Interviewer: The target is a bacterial xylulose-5-phosphate/fructose-6-phosphate phosphoketolase: MAREGYKVIDWASNDHGQEPDVVFAAAGTEPNLEALAGISILHKAFPDIKIRFINVVDILKLRSPKVDPRGLSDEEFNKLFTTDKPVIFGFHGYEDMIRDLFFNRANHNVYVHGYRENGDITTPFDMRVLSEMDRFHIAKDAAQAVLGDKAAEFAKEMDDKVAYHTAYIRENGDDIPEVQNWQWENIN

The starting nanobody, numbered sequentially along its chain, is: QVQLQESGGGLVEAGGSLRLSCLGSGLTDSLSSVGWFRQAPGKEREFVASIRISNGITNYADSVKGRFTISRDNAKNTVYLQMSSLKPEDTAVYYCAGMYKRRGAVWGQGTQVTVSS

In silico complex, binder last:
Amino acid sequence: MAREGYKVIDWASNDHGQEPDVVFAAAGTEPNLEALAGISILHKAFPDIKIRFINVVDILKLRSPKVDPRGLSDEEFNKLFTTDKPVIFGFHGYEDMIRDLFFNRANHNVYVHGYRENGDITTPFDMRVLSEMDRFHIAKDAAQAVLGDKAAEFAKEMDDKVAYHTAYIRENGDDIPEVQNWQWENIN
Amino acid sequence: QVQLQESGGGLVEAGGSLRLSCLGSGLTDSLSSVGWFRQAPGKEREFVASIRISNGITNYADSVKGRFTISRDNAKNTVYLQMSSLKPEDTAVYYCAGMYKRRGAVWGQGTQVTVSS
């Protein structure tokens, strides 16, 4: 019996069985949290964007069957990630692993946000911001990928959120209250 | 922006060999991997081979393993595909592609390989 190694998260998706406009995928606890928060931000700003969210439990199961016989067929992979829609992929590991997963598939429109060494100790959310895997960078990438220039004002808002966070940490030594107090709101 | 230029395509008899070249120019530091894809008439484009820039790890489609070799000249921004034991089924337009570290891919314009029986 083979486990799939992923789960489409219906309660955080609003594509309703249709082809999505954007796919969020995340592997690991913090990437999943930031993806959920980014989805919430994106949906609040652009409620008509169709979103699919995928929790990836086992990255290796996404490999091509040519590398691992238990991997997803191209048909299954394309049904999950589409052939051309933006995929925002958060991964608490080396980004090249995710890029390799997609490079030999049809869809190369993937935005990978992964681990980067950041030097000195800082707050938990700031570690994500320095790696650009935080909710604001993720929401910005998704909006720009789907809407192009129509996302310009939203992109600036996300940049302002990051700048505010950076200033807040410098002054207070702690993450912004918006991040600390964040809770999921239903989007479907 | 990155630009990729393929060369080395042509007509070859079954069992023969060709070497394709992919010359990169522009901001090639922005790429994580370079690879070759091919598209036969009426078929979807398919992966052939890739090489990761940072460490040279290669990947091959099963249909070409043992016959094709991808390699990179570190100094010349050039990636090669050495093709041997060519079959009529290898007939296609071959594209060089680069995977960006950040997002997306860049494509060359393609070079025709025709394998006659």
């Amino acid at each position: 019996m083979a486990r799939e190694g992923y789960k489409v998260i219906d309660w955080a998706s609003n594509d309703h069985g249709q082809e999505p406009d954007v796919v969020f995928a995340a592997a690991g606890t913090e990437p999943n949290l930031e993806a959920l928060a980014g989805i919430s931000i994106l949906h609040k700003a652009f409620p008509d964007i169709k979103i699919r969210f995928i929790n990836v439990v086992d990255i290796l199961k996404l490999r091509s069957p040519k590398v691992d016989p238990r991997g997803l067929s191209d048909e299954e992979f394309n049904k999950l990630f589409t052939t051309d829609k933006p995929v925002i992929f958060g991964f608490h590991g080396y980004e090249d692993m995710i890029r390799d997963l997609f490079f030999n598939r049809a869809n190369h429109n993937v935005y990978v946000h992964g681990y980067r060494e950041n030097g000195d100790i800082t707050t938990p959310f700031d570690m994500r911001v320095l790696s650009e895997m935080d909710r604001f960078h993720i929401a910005k990438d998704a909006a720009q990928a789907v809407l192009g220039d129509k996302a310009a004002e939203f992109a600036k808002e996300m940049d302002d959120k990051v700048a505010y966070h950076t200033a807040y940490i410098r002054e207070n030594g702690d993450d912004i209250p918006e991040v600390q107090n964040w809770q999921w709101e239903n989007i479907n | 922006q990155v630009q990729l230029q393929e060369s080395g395509g042509g007509l070859v008899e079954a069992g023969g060999s060709l070497r394709l070249s992919c010359l990169g120019s522009g901001l090639t530091d922005s790429l994580s991997s370079v690879g070759w894809f091919r598209q036969a008439p009426g078929k979807e484009r398919e992966f052939v081979a890739s090489i990761r820039i940072s460490n040279g790890i290669t990947n091959y489609a099963d249909s070409v393993k043992g016959r094709f070799t991808i390699s990179r000249d570190n100094a010349k921004n050039t990636v090669y595909l050495q093709m041997s034991s060519l079959k009529p089924e290898d007939t296609a337009v071959y594209y060089c592609a680069g995977m960006y570290k950040r997002r997306g891919a860049v494509w060359g314009q393609g070079t025709q390989v025709t394998v006659s029986s």

Designer: All structures and outcomes here are computed predictions, with no binding measurements behind them.

Interviewer: The first mutant has glycine in place of the binder's Ser30, in CDR1, and arginine in place of Tyr100, in CDR3. What happens?

Designer: The modelled interface deteriorates, and no reliable pose emerges. Ser30 has no steady contact and Tyr100 only grazes the target's Arg99, so lost contacts explain little. The starting design remains the running best.

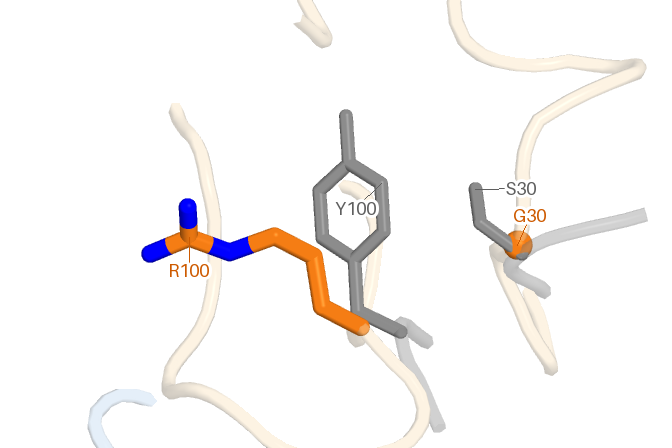
Arginine in place of Tyr100 and glycine in place of Ser30, with old side chains gray and new ones orange; target residues, blue in the close-ups, are too distant to appear here. Dashes in these pictures mark polar contacts in a single prediction; the discussion ignores those that don't recur across predictions.

Interviewer: What about leucine in place of Gly98 and serine in place of Gly104, both in CDR3?

Designer: Computed binding goes down sharply. In the running best, Gly98 brushes the target's Phe103, and Gly104 makes a backbone hydrogen bond with the target's His108. Glycine allows tight turns and close approaches, so either new side chain might interfere, but the mutant's placement is too uncertain to tell.

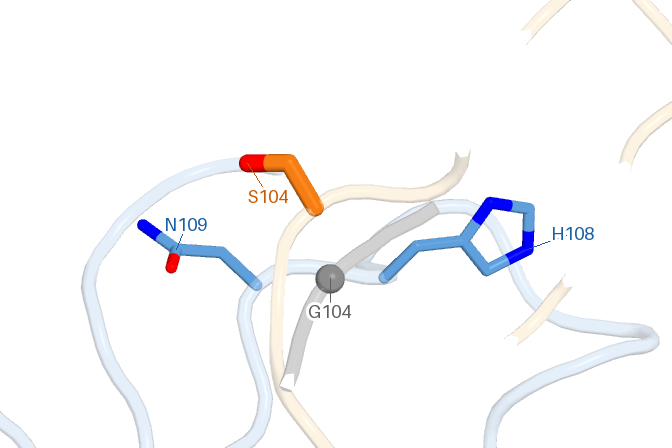
Serine in place of Gly104, overlaid on the earlier pose beside target His108 and Asn109.

Interviewer: And phenylalanine in place of Arg102, with alanine in place of Gly104?

Designer: The pair is computed to be very unfavorable, with no dependable pose. Arg102 forms salt bridges with the target's Glu132 and Asp141, which phenylalanine cannot do. Gly104 changes too, so the blame cannot be divided.

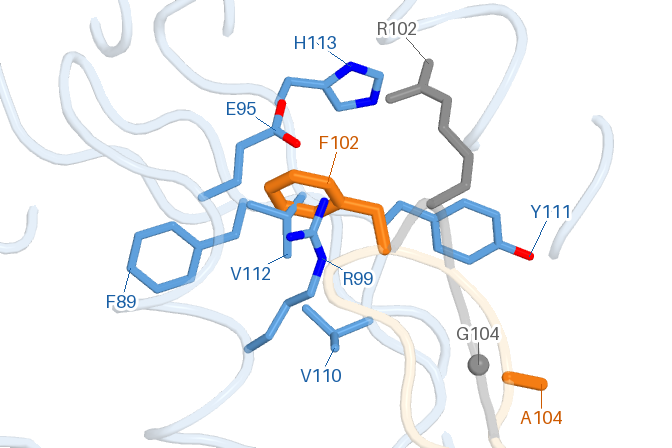
Phenylalanine in place of Arg102 and alanine in place of Gly104, overlaid on the earlier pose near target Glu95, Arg99, Val110 and Tyr111.

Interviewer: Next, CDR3 takes glutamate in place of Ala97, aspartate in place of Lys101 and lysine in place of Arg102.

Designer: The modelled interaction gets much weaker, and the pose is unresolved. Lysine keeps the charge Arg102 offers the target's acids. However, Ala97 rests against the target's Phe103, where a carboxylate may be costly to bury. Aspartate also reverses the charge of Lys101, whose backbone bonds to the target's Arg99.

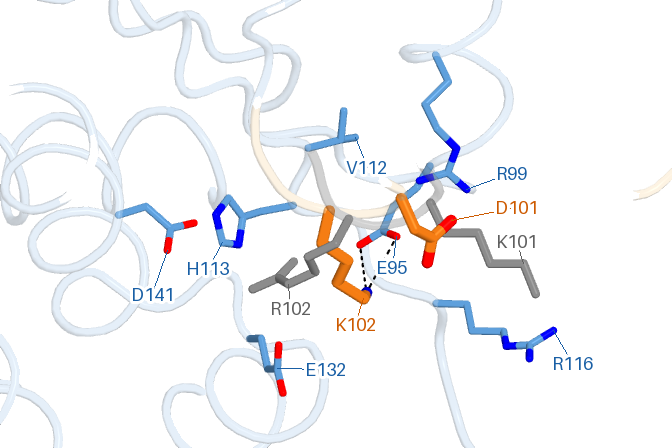
Lysine in place of Arg102 and aspartate in place of Lys101, near target Arg99, Glu132 and Asp141.

Interviewer: How does leucine in place of Gly98 fare alongside glycine in place of Arg103?

Designer: The modelled interface deteriorates badly, leaving no trustworthy arrangement. Arg103 lies against the target's Tyr111 and hydrogen-bonds to it, and glycine removes that side chain. Leucine at 98 has also appeared in an earlier setback, so crowding there is another candidate.

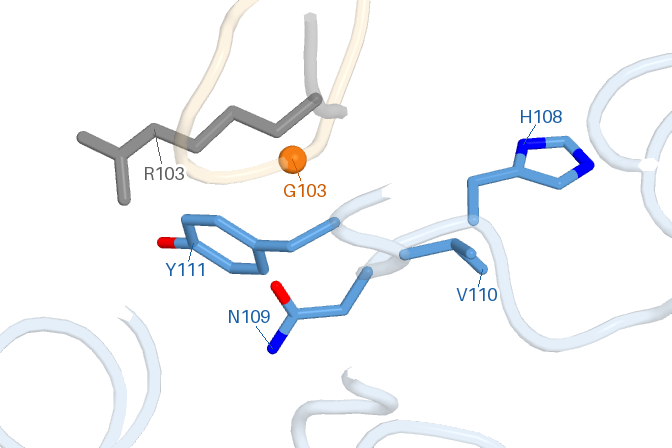
Glycine in place of Arg103, near target Val110 and Tyr111.

Interviewer: Take tyrosine in place of Gly98, glutamate in place of Lys101 and phenylalanine in place of Arg102.

Designer: Computed binding goes down steeply, without a settled pose. CDR3 loses positive charge near the target's Glu132 and Asp141 and gains a ring where Gly98 approaches the target's Phe103. Either could matter.

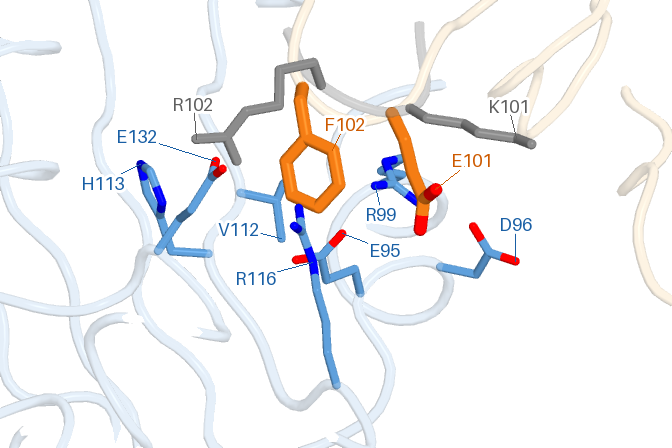
Phenylalanine in place of Arg102 and glutamate in place of Lys101, overlaid on the earlier pose near target Glu95, Arg99 and Glu132.

Interviewer: Now arginine in place of Gly35 in CDR1, proline in place of Arg52 in CDR2, and tyrosine in place of Arg103?

Designer: These are computed to be strongly unfavorable, and the binder cannot be placed reliably. Arg52 contacts the target's Asp96 and pairs with its Asp100, a salt bridge proline cannot make. Arginine at 35 adds bulk near the target's Phe103, while tyrosine alters the partner of the target's Tyr111.

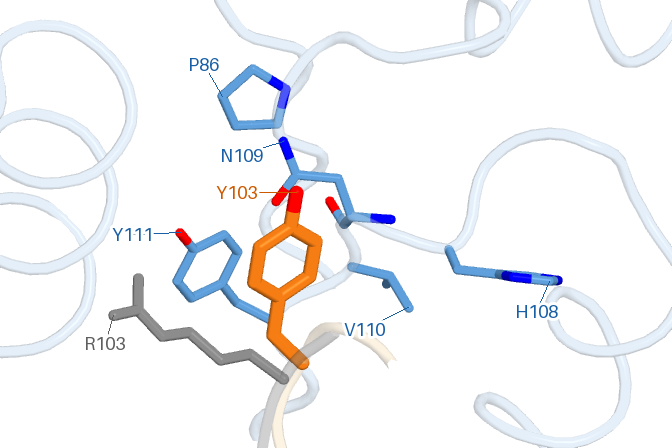
Tyrosine in place of Arg103, overlaid on the earlier pose near target His108, Val110 and Tyr111.

Interviewer: What of isoleucine in place of Ser33, in CDR1, and leucine in place of Lys101?

Designer: The modelled interaction gets weaker. Ile33 keeps serine's contact with the target's Phe103 and reaches its Arg99. Leu101 retains the backbone bond to that arginine but loses the packing. Elsewhere, the binder's Phe47 gains contact with Phe103, while its Asp62, Ala97 and Gly104 lose their links to the target's Lys66, Phe103 and His108. Those losses may outweigh the gains.

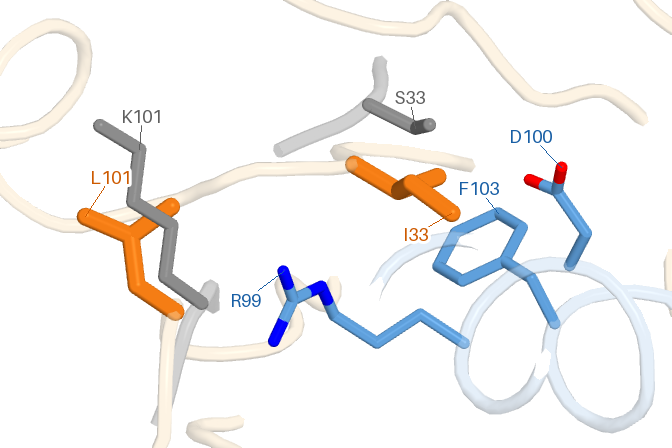
Isoleucine in place of Ser33 and leucine in place of Lys101, with target Arg99, Asp100 and Phe103.

Interviewer: And methionine in place of Arg52, with lysine in place of Arg103?

Designer: Computed binding goes down a long way, and no clear pose forms. Methionine is long like arginine but has no charge for the target's Asp100. Lysine stays positive but lacks the flat guanidinium that could suit the target's Tyr111.

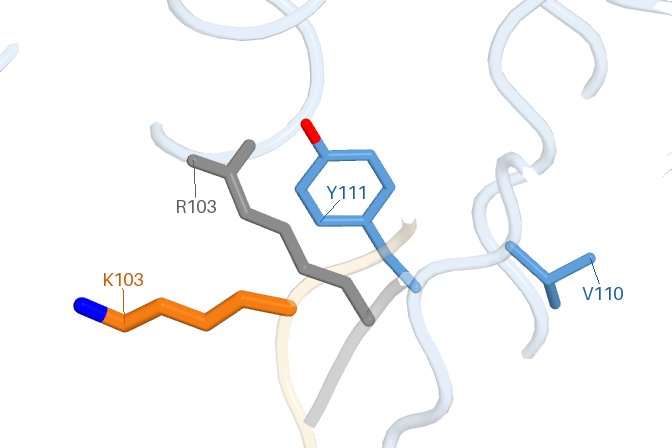
Lysine in place of Arg103, beside target Val110 and Tyr111.

Interviewer: Suppose CDR1 has leucine in place of Val34, and CDR2 histidine in place of Arg52.

Designer: The modelled interface deteriorates severely, and the docking is uncertain. Val34 only skims the target's Phe103. Histidine is shorter than arginine and usually neutral, so losing the bridge to the target's Asp100 is a plausible cause, shared with the other Arg52 edits.

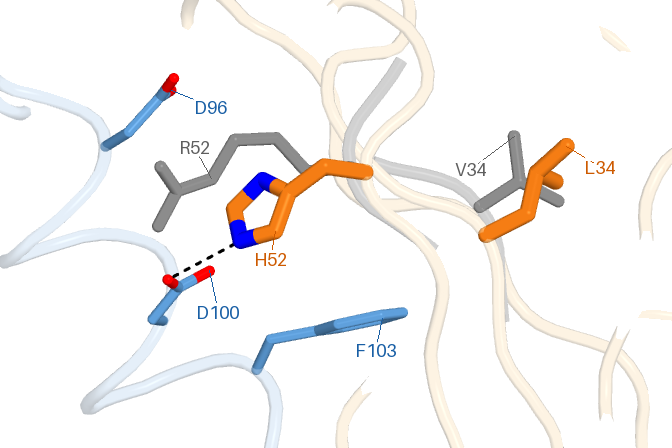
Histidine in place of Arg52 and leucine in place of Val34, near target Asp96, Asp100 and Phe103.

Interviewer: What comes of asparagine in place of Ser33 and tryptophan in place of Asn59, in CDR2?

Designer: The modelled interface improves greatly, making this the running best. Asn33 still lies against the target's Phe103, and its amide adds a hydrogen bond to the target's Asp100. Asn59 has no steady contact, whereas the broad ring of Trp59 covers the target's Asp100 and Asn104. The binder's Ser50 also bonds to Asn104, although its Gly104 loses the bond to the target's His108. Both edits could contribute.

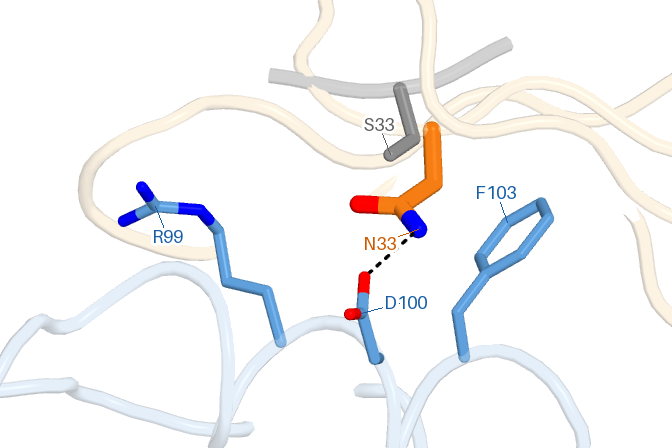
Asparagine in place of Ser33, with target Arg99, Asp100 and Phe103.

Interviewer: From there, what about tyrosine in place of Ser32, leucine in place of Ile53 and glycine in place of Arg103?

Designer: Computed binding goes up, and all three carry into the running best. In CDR1, Ser32 touches and hydrogen-bonds to the target's Arg99. Tyr32 spreads across the target's Asp96, Arg99 and Phe103 and bonds to its Asp100, suiting a helix both polar and aromatic. Position 53 in CDR2 has no steady contact either way, and Gly103 gives up most of the contact with the target's Tyr111.

The pose also shifts. The binder's Asn33 switches its bond from the target's Asp100 to His108, its Phe37 moves from the target's Phe103 to Ala106, and its Ser50 loses the bond to the target's Asn104. Tyrosine is an appealing explanation, but it is not isolated.

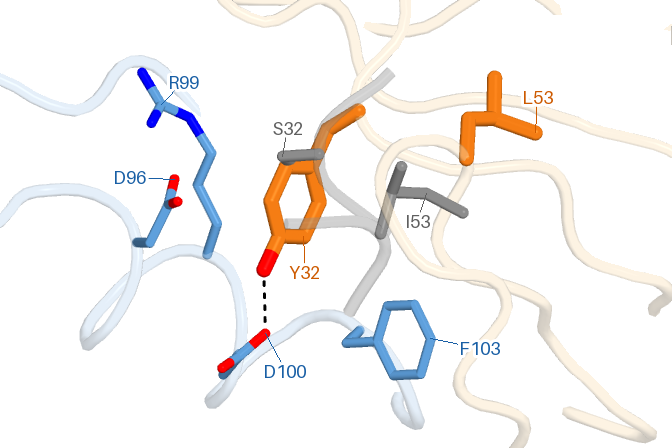
Tyrosine in place of Ser32 and leucine in place of Ile53, with target Asp96, Arg99, Asp100 and Phe103.

Interviewer: Next comes tyrosine in place of Lys101 and alanine in place of Gly104.

Designer: The modelled interaction gets far weaker, with no credible pose. Lys101 bonds through its backbone to the target's Arg99, and Gly104 now pairs with the backbone of the target's Val110. Both bonds depend on loop shape, which the edits may disturb.

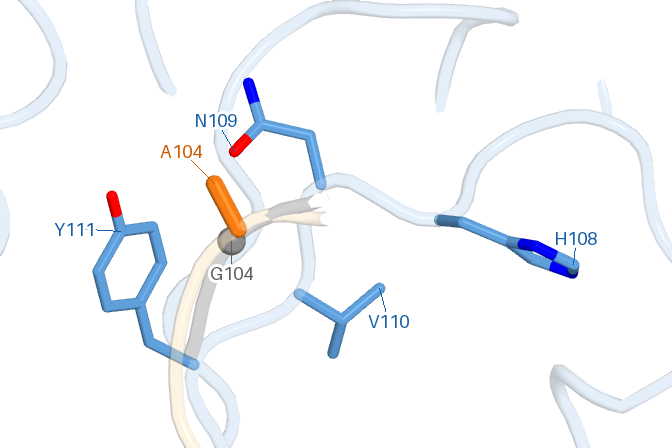
Alanine in place of Gly104, near target His108, Asn109, Val110 and Tyr111.

Interviewer: And tryptophan in place of Gly103, with phenylalanine in place of Gly104?

Designer: That combination is computed to be highly unfavorable, and its placement is unreliable. These glycines run beside the target's Val110 and Tyr111 strand, where large rings could obstruct backbone pairing. Every replacement of Gly104 so far accompanies a large loss, though always with another edit.

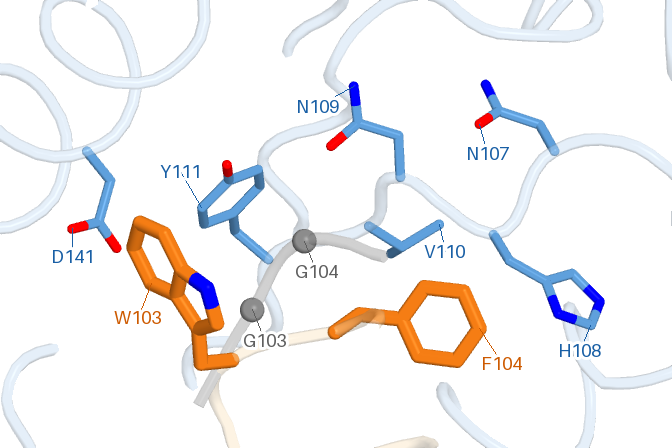
Phenylalanine in place of Gly104 and tryptophan in place of Gly103, near target His108, Val110 and Tyr111.

Interviewer: How about phenylalanine in place of Arg52, histidine in place of Met99 and isoleucine in place of Arg102?

Designer: Computed binding goes down drastically, leaving the pose undefined. Phenylalanine cannot bridge to the target's Asp100. In CDR3, flexible Met99 nestles among the target's Arg99, Phe102, Phe103 and His108, where rigid, polar histidine may fit poorly. Arg102 by now only grazes the target's Tyr111, making it a less obvious cause.

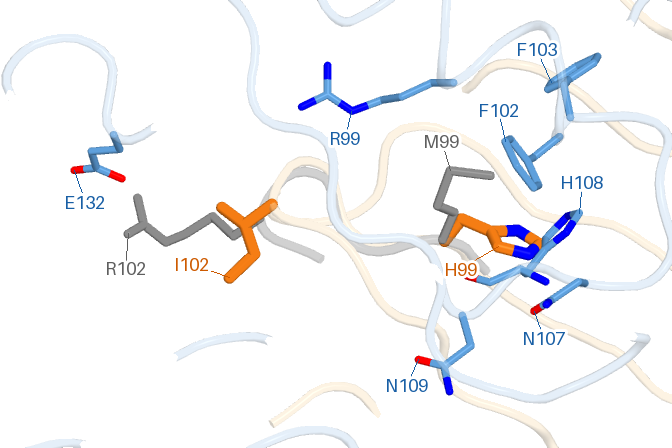
Histidine in place of Met99 and isoleucine in place of Arg102, overlaid on the earlier pose near target Arg99, Phe102, Phe103 and His108.

Interviewer: What about proline in place of Thr28, in CDR1, and aspartate in place of Asn55, in CDR2?

Designer: The modelled interaction gets stronger, and both edits join the running best. Neither position steadily touches the target before or after, although the binder's Met99 gains contact with the target's Val110. Proline might stiffen its loop, but the contacts give no direct explanation.

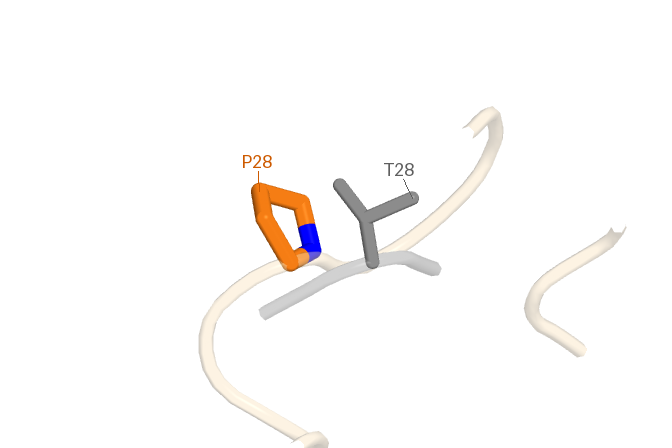
Proline in place of Thr28, with no target residue near enough to draw.

Interviewer: Then serine in place of Asn33, with glycine in place of Ala105 in CDR3?

Designer: The modelled interface deteriorates. Ser33 keeps contact with the target's Phe103 but lacks asparagine's hydrogen bond to its His108. Gly105 loses the methyl that rests against the same histidine. Both edits loosen contact there, which probably explains the decline.

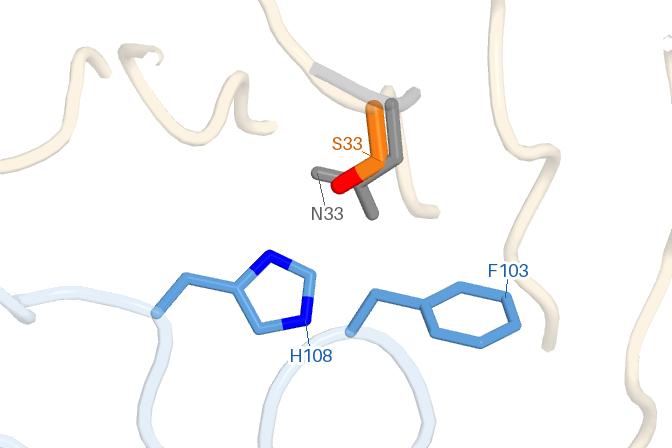
Serine in place of Asn33, with target Phe103 and His108.

Interviewer: And serine in place of Asn33 with asparagine in place of Trp59?

Designer: Computed binding goes down heavily. The bond to the target's His108 disappears again. Trp59 spans the target's Ser64, Lys66, Val67 and Asn104, whereas asparagine reaches only Asn104, and the binder's Met99 loses the target's Phe103. This drop exceeds the previous mutant's, which shares Ser33, suggesting that the large ring matters.

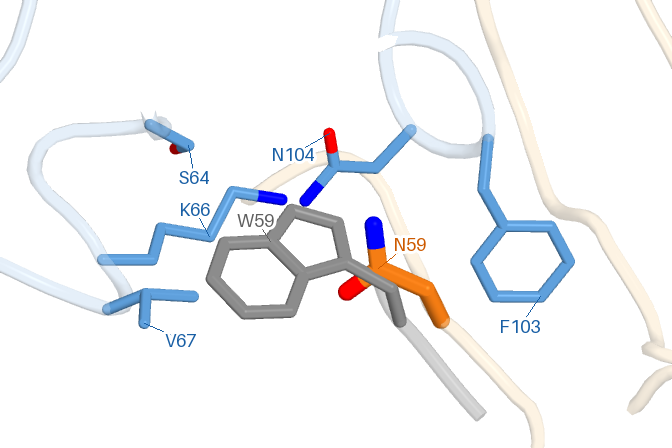
Asparagine in place of Trp59, with target Ser64, Lys66, Val67, Phe103 and Asn104.

Interviewer: Which design is best overall?

Designer: The one carrying Pro28, Tyr32, Asn33, Leu53, Asp55, Trp59 and Gly103. Its modelled interface is confident and greatly improved over the start: QVQLQESGGGLVEAGGSLRLSCLGSGLPDSLYNVGWFRQAPGKEREFVASIRLSDGITWYADSVKGRFTISRDNAKNTVYLQMSSLKPEDTAVYYCAGMYKRGGAVWGQGTQVTVSS

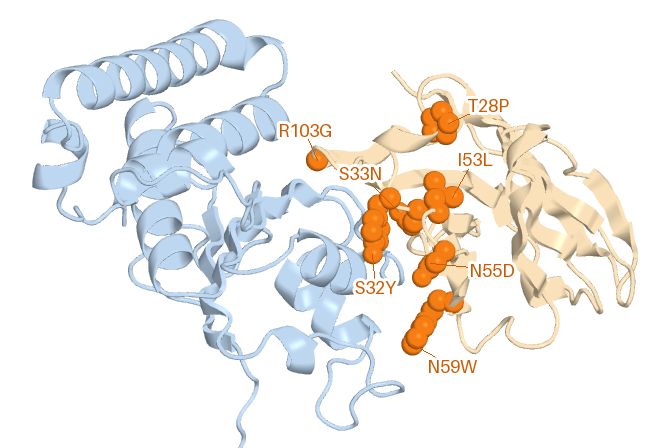
The final complex, with the target pale blue, the binder pale orange and side chains differing from the start as orange spheres.

Interviewer: What does this target want from a binder?

Designer: The predictions favor surrounding the target's Phe103 with an aromatic residue at binder position 32, small polar residues at 33 and 50, and flexible, hydrophobic Met99. The target's Asp100 suits a positive charge from Arg52 and a hydroxyl from Tyr32. Its His108 suits the binder's Asn33 amide, with Phe37 and Ala105 alongside.

They also favor a broad ring at binder position 59 across the target's Ser64, Lys66, Val67 and Asn104, with the framework's Phe47 against Asn104 and Asp62 pairing with Lys66. CDR3 contributes backbone bonds from Lys101 to the target's Arg99 and from Gly104 to its Val110.

They argue against removing Arg52's charge, shrinking Trp59, or adding side chains at Gly98 and Gly104, though each warning rests on mutants with several edits.